# Replacements in a minibinder against a DUF7344 protein

The target was a DUF7344 domain-containing protein from Natrialbaceae.

Target sequence: MSNELDDLLEVLKSERRRIVLNVLSEVQREESNDEVTVHARDLARQVAAIEAGVESTAVGQTTRRKAAIGLYHTHLPVLAEHGIVDYDQQSKTVSTTDRTPVVAQVMQSIEETIETANSDMSGPPDMVR

Starting binder: SPPLSEEERAEARREAEEAWEEYKEMVEEARAAGEALANDPEFMREIRRTKRYLARLLLELMQ

Folding the sequences together gives this model.
Amino acid sequence: MSNELDDLLEVLKSERRRIVLNVLSEVQREESNDEVTVHARDLARQVAAIEAGVESTAVGQTTRRKAAIGLYHTHLPVLAEHGIVDYDQQSKTVSTTDRTPVVAQVMQSIEETIETANSDMSGPPDMVR
Amino acid sequence: SPPLSEEERAEARREAEEAWEEYKEMVEEARAAGEALANDPEFMREIRRTKRYLARLLLELMQ
């Protein structure tokens, strides 16, 4: 009996949590840093911007606040419960853990799998099956 | 593709658990060995293959 697979599936089924993992993974890569700490407010702004398809400076206050509420009360606690991030609710800071890049790499492979499937269907028609 | 039957889902789940454990072991081995395995193309191919297989199983299970 393994609860880790259930945890992985639960975490990855939410698009918002996948966006959070992508943002954290990108910050880790850009800073070349094993441990990254960001404020949840900044994370919520980036999530809202990605969901709206706009730059983070163009995200309206209402949209940012809705994203922040969801992150504070649902998504960050879920990620923290499974050890994927460290979420300090008092300071509202989110830190990566050793599991953050491992789960993010699996998530990115899922995205690549979807992309590859779409490219195959977009290629020349197969006249013989 | 049609959704997995209950039996197919159970088998995919068992295979995903194995692939996840294998992937974690390979990642830990690479971390512990450092550049020696990170620069080994055969080892890196195996990590990518395992990760890709796990991703396909998870995608099926998420549907």

Binding was never measured; all structures and outcomes here came from computational prediction.

## p.Glu21Ser and p.Tyr23Glu

Both replacements lay in the binder's helix 1, where Glu21 sat near the like-charged target Glu4 and Tyr23 covered target Val102 and Val106. The mutant was predicted to be very harmful relative to its parent, the starting design. It had no reliable binding pose, probably because a charge beside two valines cost more than any relief from repulsion.

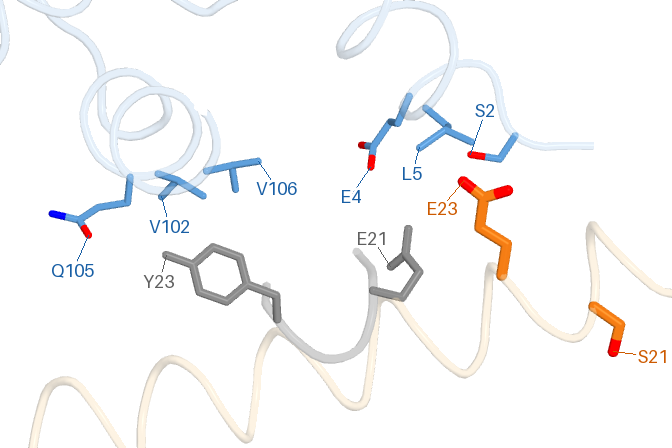
p.Tyr23Glu and p.Glu21Ser overlaid on the parent near target Glu4, Val102 and Val106, with old side chains gray, new ones orange and target residues blue. Each close-up shows one of several predicted models, with close polar atoms joined by dashes; the text goes by what most predictions agree on, which may be fewer bonds.

## p.Lys51Glu and p.Leu59Ile

In binder helix 3, Lys51 hydrogen-bonded to target Gln105 and touched Ser109, while Leu59 met target Thr113 and Ile114. This pair was computed to be favorable, and the mutant became the parent. Glu51 kept the same partners, and Ile59 added target Ile110. Fuller hydrophobic packing may have helped, although the charge reversal could also have contributed.

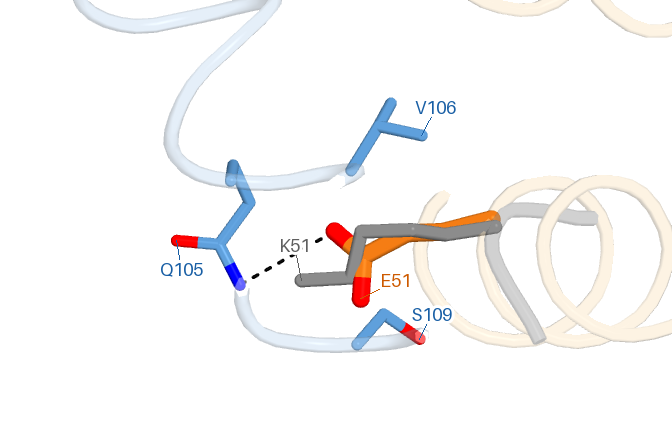
p.Lys51Glu beside target Gln105, Val106 and Ser109.

## p.Arg13Thr and p.Leu58Ala

Binder Arg13 touched target Leu5 and formed a salt bridge with Asp6; binder Leu58 nestled among target Leu8, Leu9 and Ile110. Shortening both was predicted to be severely harmful. No dependable complex emerged, plausibly because the small side chains could supply neither the ion pair nor the hydrophobic bulk.

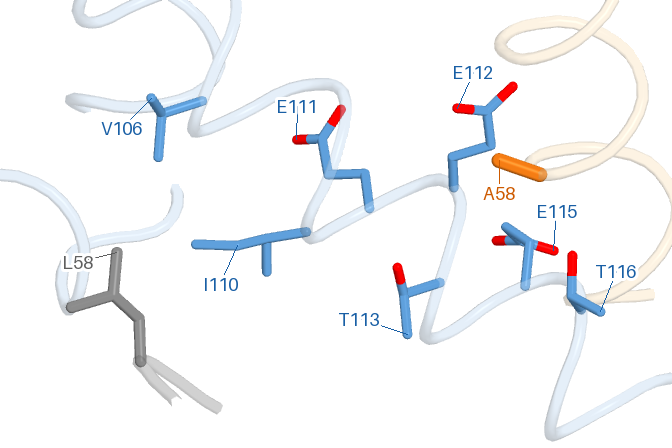
p.Leu58Ala overlaid on the parent, with target Val106, Ile110 and Thr113.

## p.Asp40Asn and p.Met62Leu

Asp40, in a binder loop, had no lasting target contact, whereas Met62 in helix 3 rested on target Leu12 and Ile110. The replacements were predicted to be helpful and were carried forward. Leu62 met target Leu9, Leu12 and Lys13, while Asn40 stayed free. Elsewhere, binder Glu17 gained a hydrogen bond to target Asn3, and binder Lys24 approached the like-charged target Arg99. Leucine's fit seemed the likelier cause, but it was not tested alone.

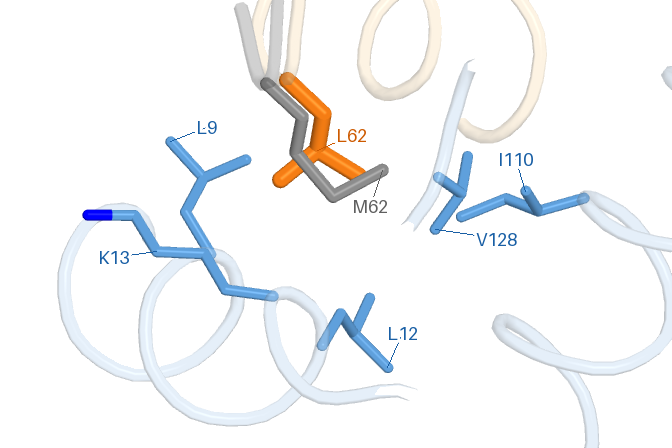
p.Met62Leu among target Leu9, Leu12, Lys13 and Ile110.

## p.Ala16Ile, p.Arg31Leu and p.Arg56Glu

On the binder, Ala16 lay against target Leu5, Arg31 had no regular partner, and Arg56 grazed target Thr113. Together, the replacements were computed to be highly unfavorable. The binder could not be placed with confidence. Isoleucine may have crowded target Leu5, and losing two arginines may have weakened predicted attraction to this acidic target.

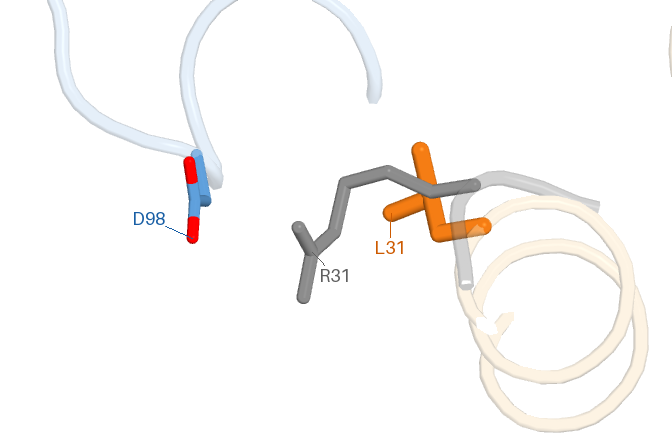
p.Arg31Leu overlaid on the parent near target Asp98.

## p.Lys24Arg and p.Leu58Phe

Binder Lys24 formed a salt bridge with target Glu4, and binder Leu58 contacted target Leu8, Leu9 and Ile110. Enlarging both was predicted to be very harmful. Yet Arg24 kept the bridge, and Phe58 additionally reached target Leu5, Leu12 and Val106. The contacts did not explain the result, though the ring may have strained the fit.

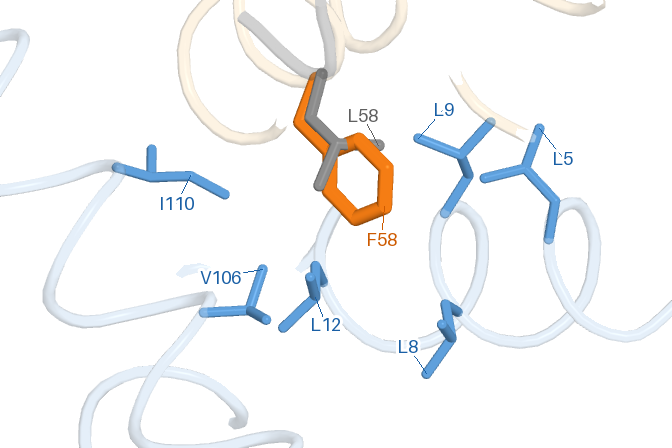
p.Leu58Phe amid target Leu5, Leu8, Leu9, Leu12, Val106 and Ile110.

## p.Glu51Asn and p.Leu58Ile

The parent's Glu51 hydrogen-bonded to target Gln105 and leaned on it and Ser109; its Leu58 occupied the hydrophobic patch. This mutant was computed to be unfavorable. Asn51 bonded to the backbone of target Gln105 but lost the packing, Ile58 kept leucine's partners, and binder Arg13 left target Leu5. Asparagine's shorter reach or isoleucine's branching could have been responsible.

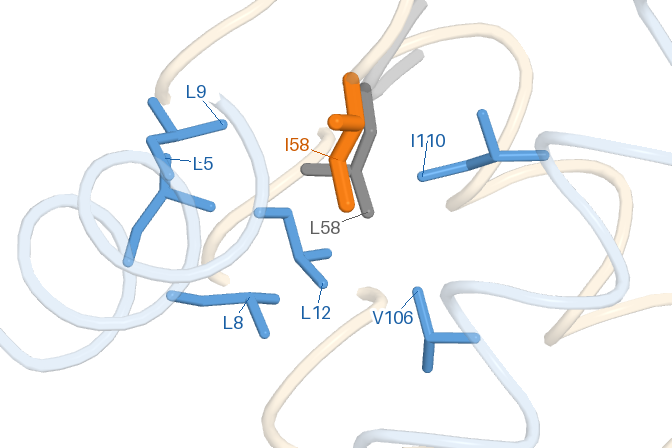
p.Leu58Ile facing target Leu8, Leu9 and Ile110.

## p.Glu51Lys, p.Ile59Leu and p.Leu62Met

These replacements restored starting residues along helix 3, where Glu51 met target Gln105 and Ser109, Ile59 met target Ile110, Thr113 and Ile114, and Leu62 met target Leu9, Leu12 and Lys13. The reversal was predicted to be strongly harmful. Lys51 still bonded to target Gln105, but Leu59 retained only target Ile114, and Met62 missed target Lys13. Thinner packing near the helix end was a likely cause.

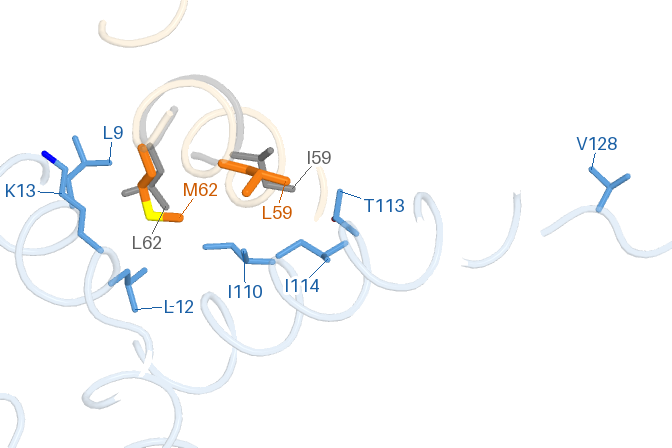
p.Leu62Met and p.Ile59Leu with target Leu9, Leu12, Lys13 and Ile114.

## p.Arg48Ile and p.Leu61Tyr

In binder helix 3, Arg48 paired with target Glu112 and Leu61 touched target Leu9. The combination was computed to be very unfavorable. Ile48 lost the salt bridge, and while Tyr61 held on to target Leu9, binder Leu58 no longer did. Either the missing charge or displacement by the ring might have mattered.

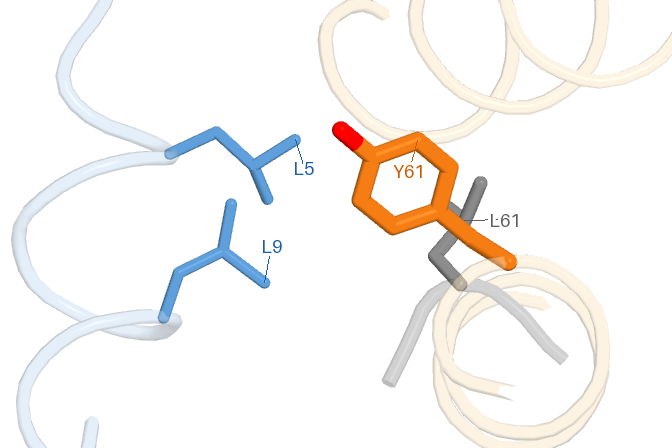
p.Leu61Tyr next to target Leu5 and Leu9.

## p.Glu51Asn and p.Leu58His

Binder Glu51 lay on target Gln105 and Ser109, and binder Leu58 on target Leu8, Leu9 and Ile110. Asparagine and histidine here were predicted to be severely harmful. No convincing pose remained. Since Asn51 had allowed one alongside Ile58, burying polar histidine was probably the added burden.

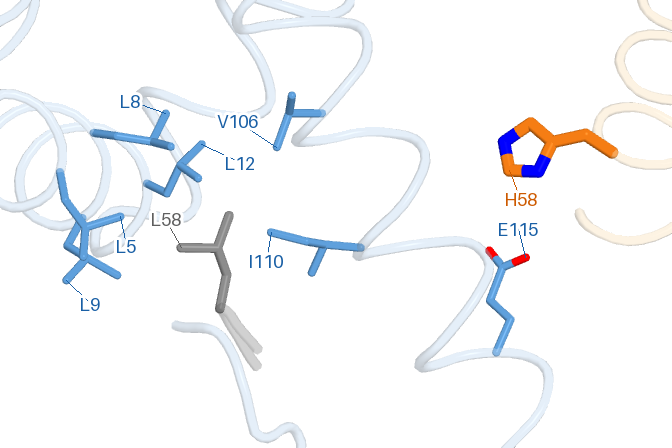
p.Leu58His overlaid on the parent, with target Leu8, Leu9 and Ile110.

## p.Leu58Tyr and p.Leu61Phe

These binder leucines, a helical turn apart, shared target Leu9. Making both aromatic was computed to be highly unfavorable. The binder's placement became uncertain, suggesting too little room for two rigid rings.

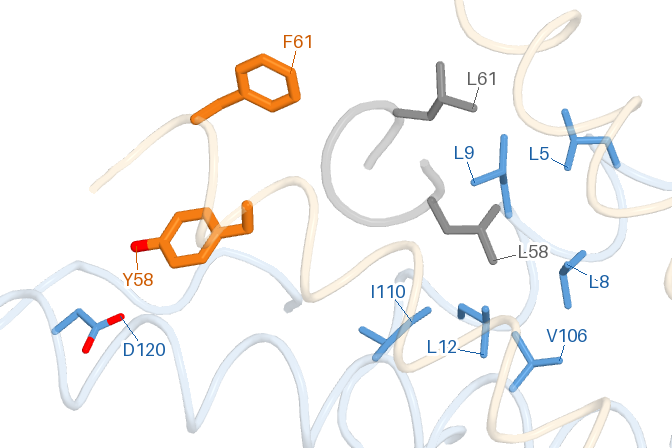
p.Leu58Tyr and p.Leu61Phe overlaid on the parent near target Leu8, Leu9 and Ile110.

## p.Trp20Tyr, p.Glu21Ala and p.Ala55Gly

In the parent, Trp20 spanned target Glu4, Leu8 and Val102, Glu21 neighbored target Glu4, and Ala55 fitted against target Ser109 and Ile110. The trio was predicted to be very harmful. Tyr20 missed target Val102, Ala21 had no steady partner, and Gly55 only brushed target Ile110. Lost packing and glycine's helix-loosening tendency were both plausible causes.

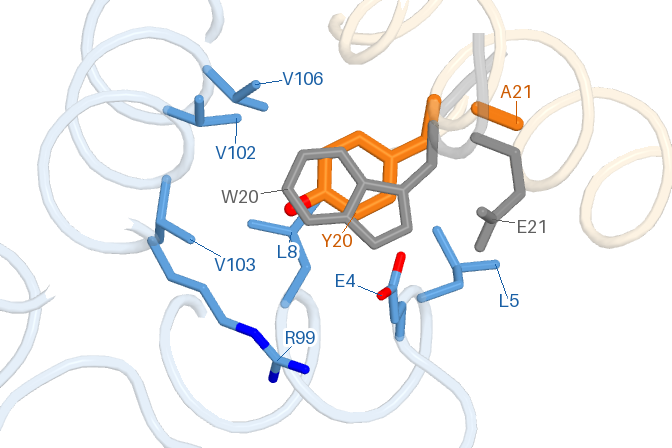
p.Trp20Tyr and p.Glu21Ala beside target Glu4, Leu8 and Val102.

## p.Leu62Val and p.Gln63Met

At the binder's C terminus, Leu62 touched target Leu9, Leu12 and Lys13, while Gln63 was free. These replacements were computed to be unfavorable. Met63 found no partner, Val62 lost target Lys13, and binder Leu61 lost target Leu9. Valine was perhaps too short.

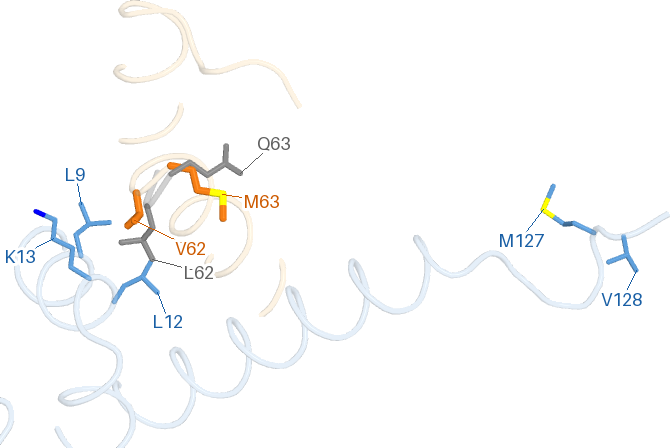
p.Leu62Val and p.Gln63Met near target Leu9, Leu12 and Lys13.

## p.Trp20Arg and p.Arg31Lys

Binder Trp20 covered target Glu4, Leu8 and Val102; Arg31, farther along helix 1, made no consistent contact. Replacing both was predicted to be strongly harmful. The complex was poorly defined, presumably because arginine could not stand in for tryptophan's broad nonpolar face.

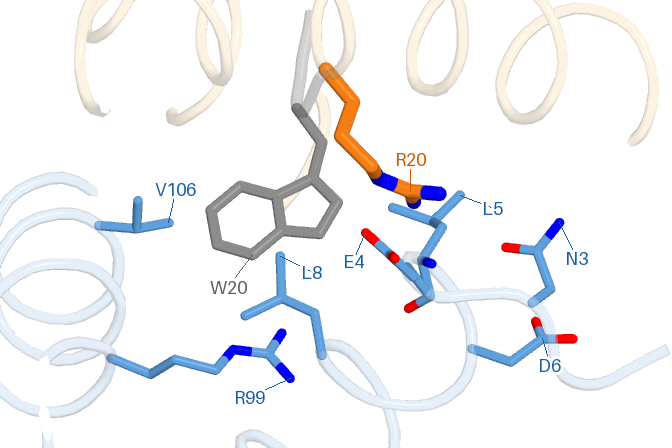
p.Trp20Arg overlaid on the parent, with target Glu4, Leu8 and Val106.

## p.Val27Ser, p.Arg45Glu and p.Ile47Lys

Val27 in binder helix 1 skimmed target Val102, and Arg45 and Ile47 in helix 3 had no stable target partners. This set was predicted to be helpful, giving a new parent. Ser27 settled against target Val102, and binder Arg31 gained a salt bridge to target Asp98, while Glu45 and Lys47 stayed off the interface. The smaller serine may have let helix 1 approach, though its effect was not isolated.

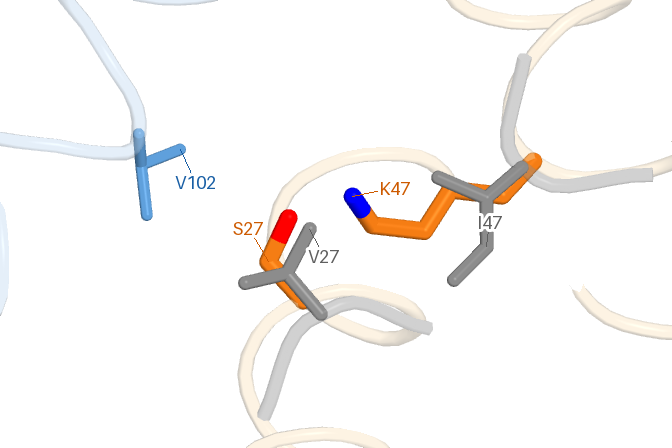
p.Val27Ser and p.Ile47Lys with target Val102.

## p.Tyr23Leu, p.Leu54Pro and p.Leu62Tyr

Binder Tyr23 and Leu54 shared target Val106, with Tyr23 also on target Val102; binder Leu62 met target Leu9, Leu12 and Lys13. The mutant was computed to be very unfavorable. It yielded no trustworthy pose. Proline, which disrupts helical hydrogen bonding, was a natural suspect within helix 3, but all three could have contributed.

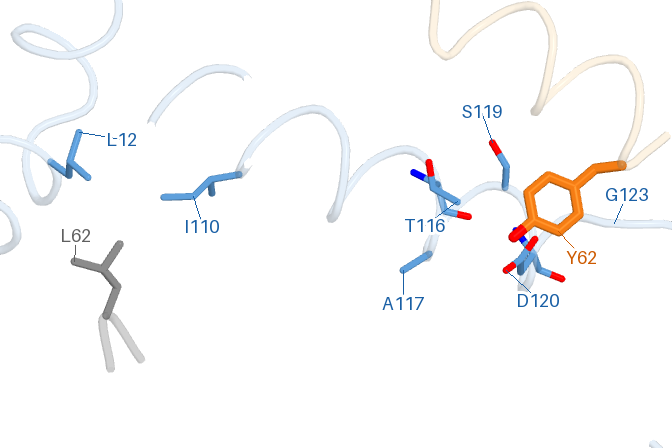
p.Leu62Tyr overlaid on the parent near target Leu12 and Ile110.

## p.Glu17Ile and p.Leu62Tyr

Binder Glu17 hydrogen-bonded to target Asn3 and touched Leu5, while binder Leu62 lay across target Leu9, Leu12 and Lys13. This pairing was predicted to be harmful. Ile17 kept only target Leu5. Tyr62 touched target Lys13 and bonded to its backbone but left both leucines. The new bond apparently did not repay those losses.

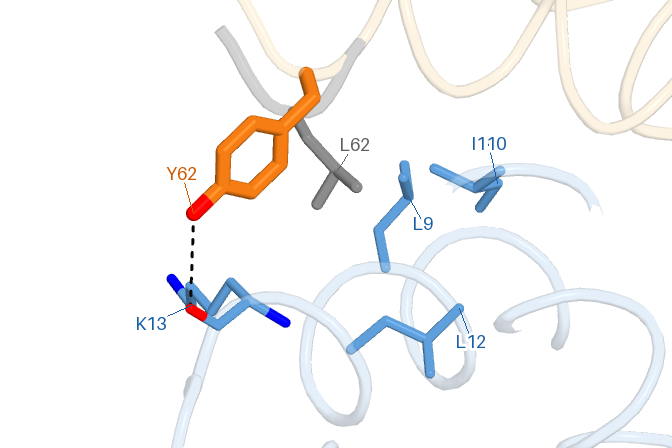
p.Leu62Tyr beside target Leu9, Leu12 and Lys13.

## p.Trp20Ala, p.Ser27Val and p.Glu51Lys

The parent's Trp20 bonded to the backbone of target Glu4 and covered Leu8 and Val102. Its Ser27 also touched target Val102, and its Glu51 met target Gln105 and Ser109. Changing all three was computed to be highly unfavorable. No pose was credible, possibly owing to the gap left by tryptophan, although the two reversions confounded that reading.

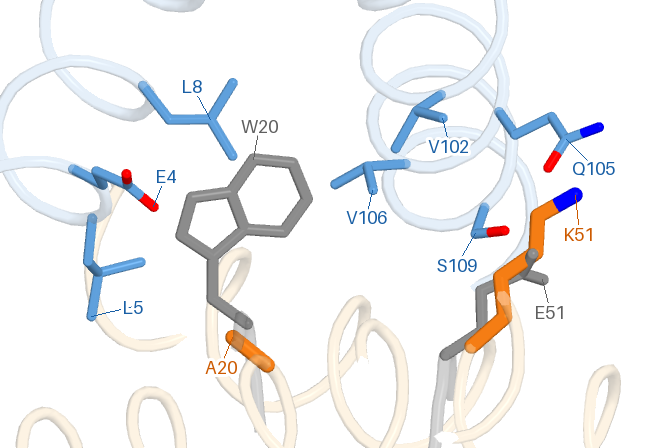
p.Trp20Ala and p.Glu51Lys with target Glu4, Leu8, Val102 and Gln105.

## p.Glu51Phe and p.Leu62Ile

Binder Glu51 faced the polar target residues Gln105 and Ser109, and binder Leu62 faced target Leu9, Leu12 and Lys13. The replacements were predicted to be very harmful. The binder found no clear placement. Phenylalanine may have been ill suited to the polar site, or isoleucine may have had the wrong shape.

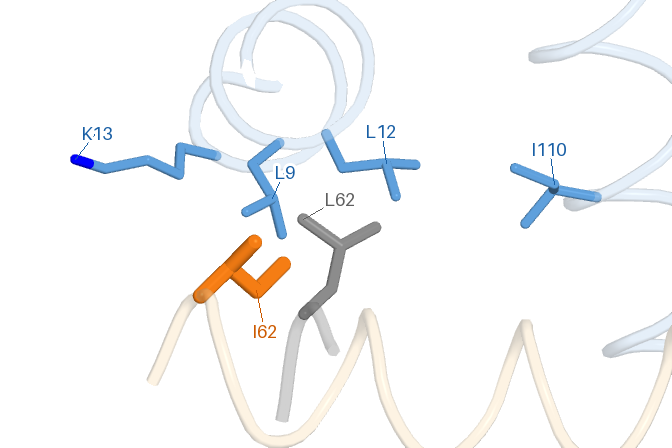
p.Leu62Ile near target Leu9, Leu12 and Lys13.

## The final design and what the predictions favored

The best design carried p.Val27Ser, p.Asp40Asn, p.Arg45Glu, p.Ile47Lys, p.Lys51Glu, p.Leu59Ile and p.Met62Leu. Together these were computed to be highly favorable relative to the start, with a confidently predicted interface.

Final binder: SPPLSEEERAEARREAEEAWEEYKEMSEEARAAGEALANNPEFMEEKRRTERYLARLLIELLQ

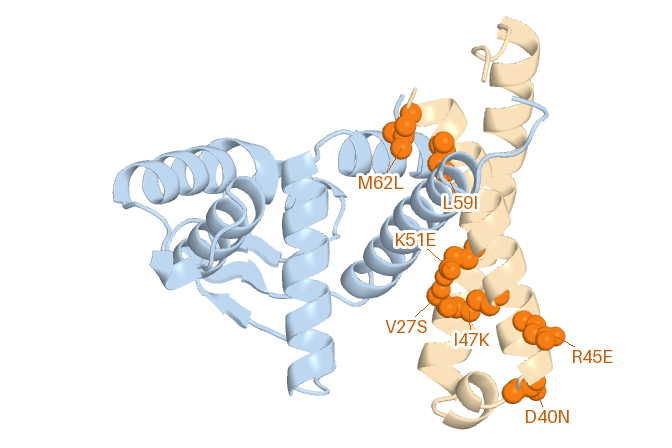
The final complex, with the target pale blue, the binder pale orange and side chains differing from the start as orange spheres.

Because replacements always came in groups, preferences at single positions remained inferences. The predictions favored aliphatic side chains on binder helix 3 (Leu54, Ala55, Leu58, Ile59, Leu61 and Leu62) against target Leu8, Leu9, Leu12, Val106, Ile110 and Ile114. On binder helix 1, they favored aromatic Trp20 and Tyr23 and small Ser27 around target Val102, with small Ala16 against target Leu5.

Around this core, the favored binder offered Arg13, Lys24 and Arg31 to target Asp6, Glu4 and Asp98, respectively, and Glu17 and Glu51 to target Asn3 and Gln105. The predictions argued against rings at binder positions 51, 58, 61 and 62, shrinking or charging the hydrophobic anchors, and putting glycine or proline in helix 3.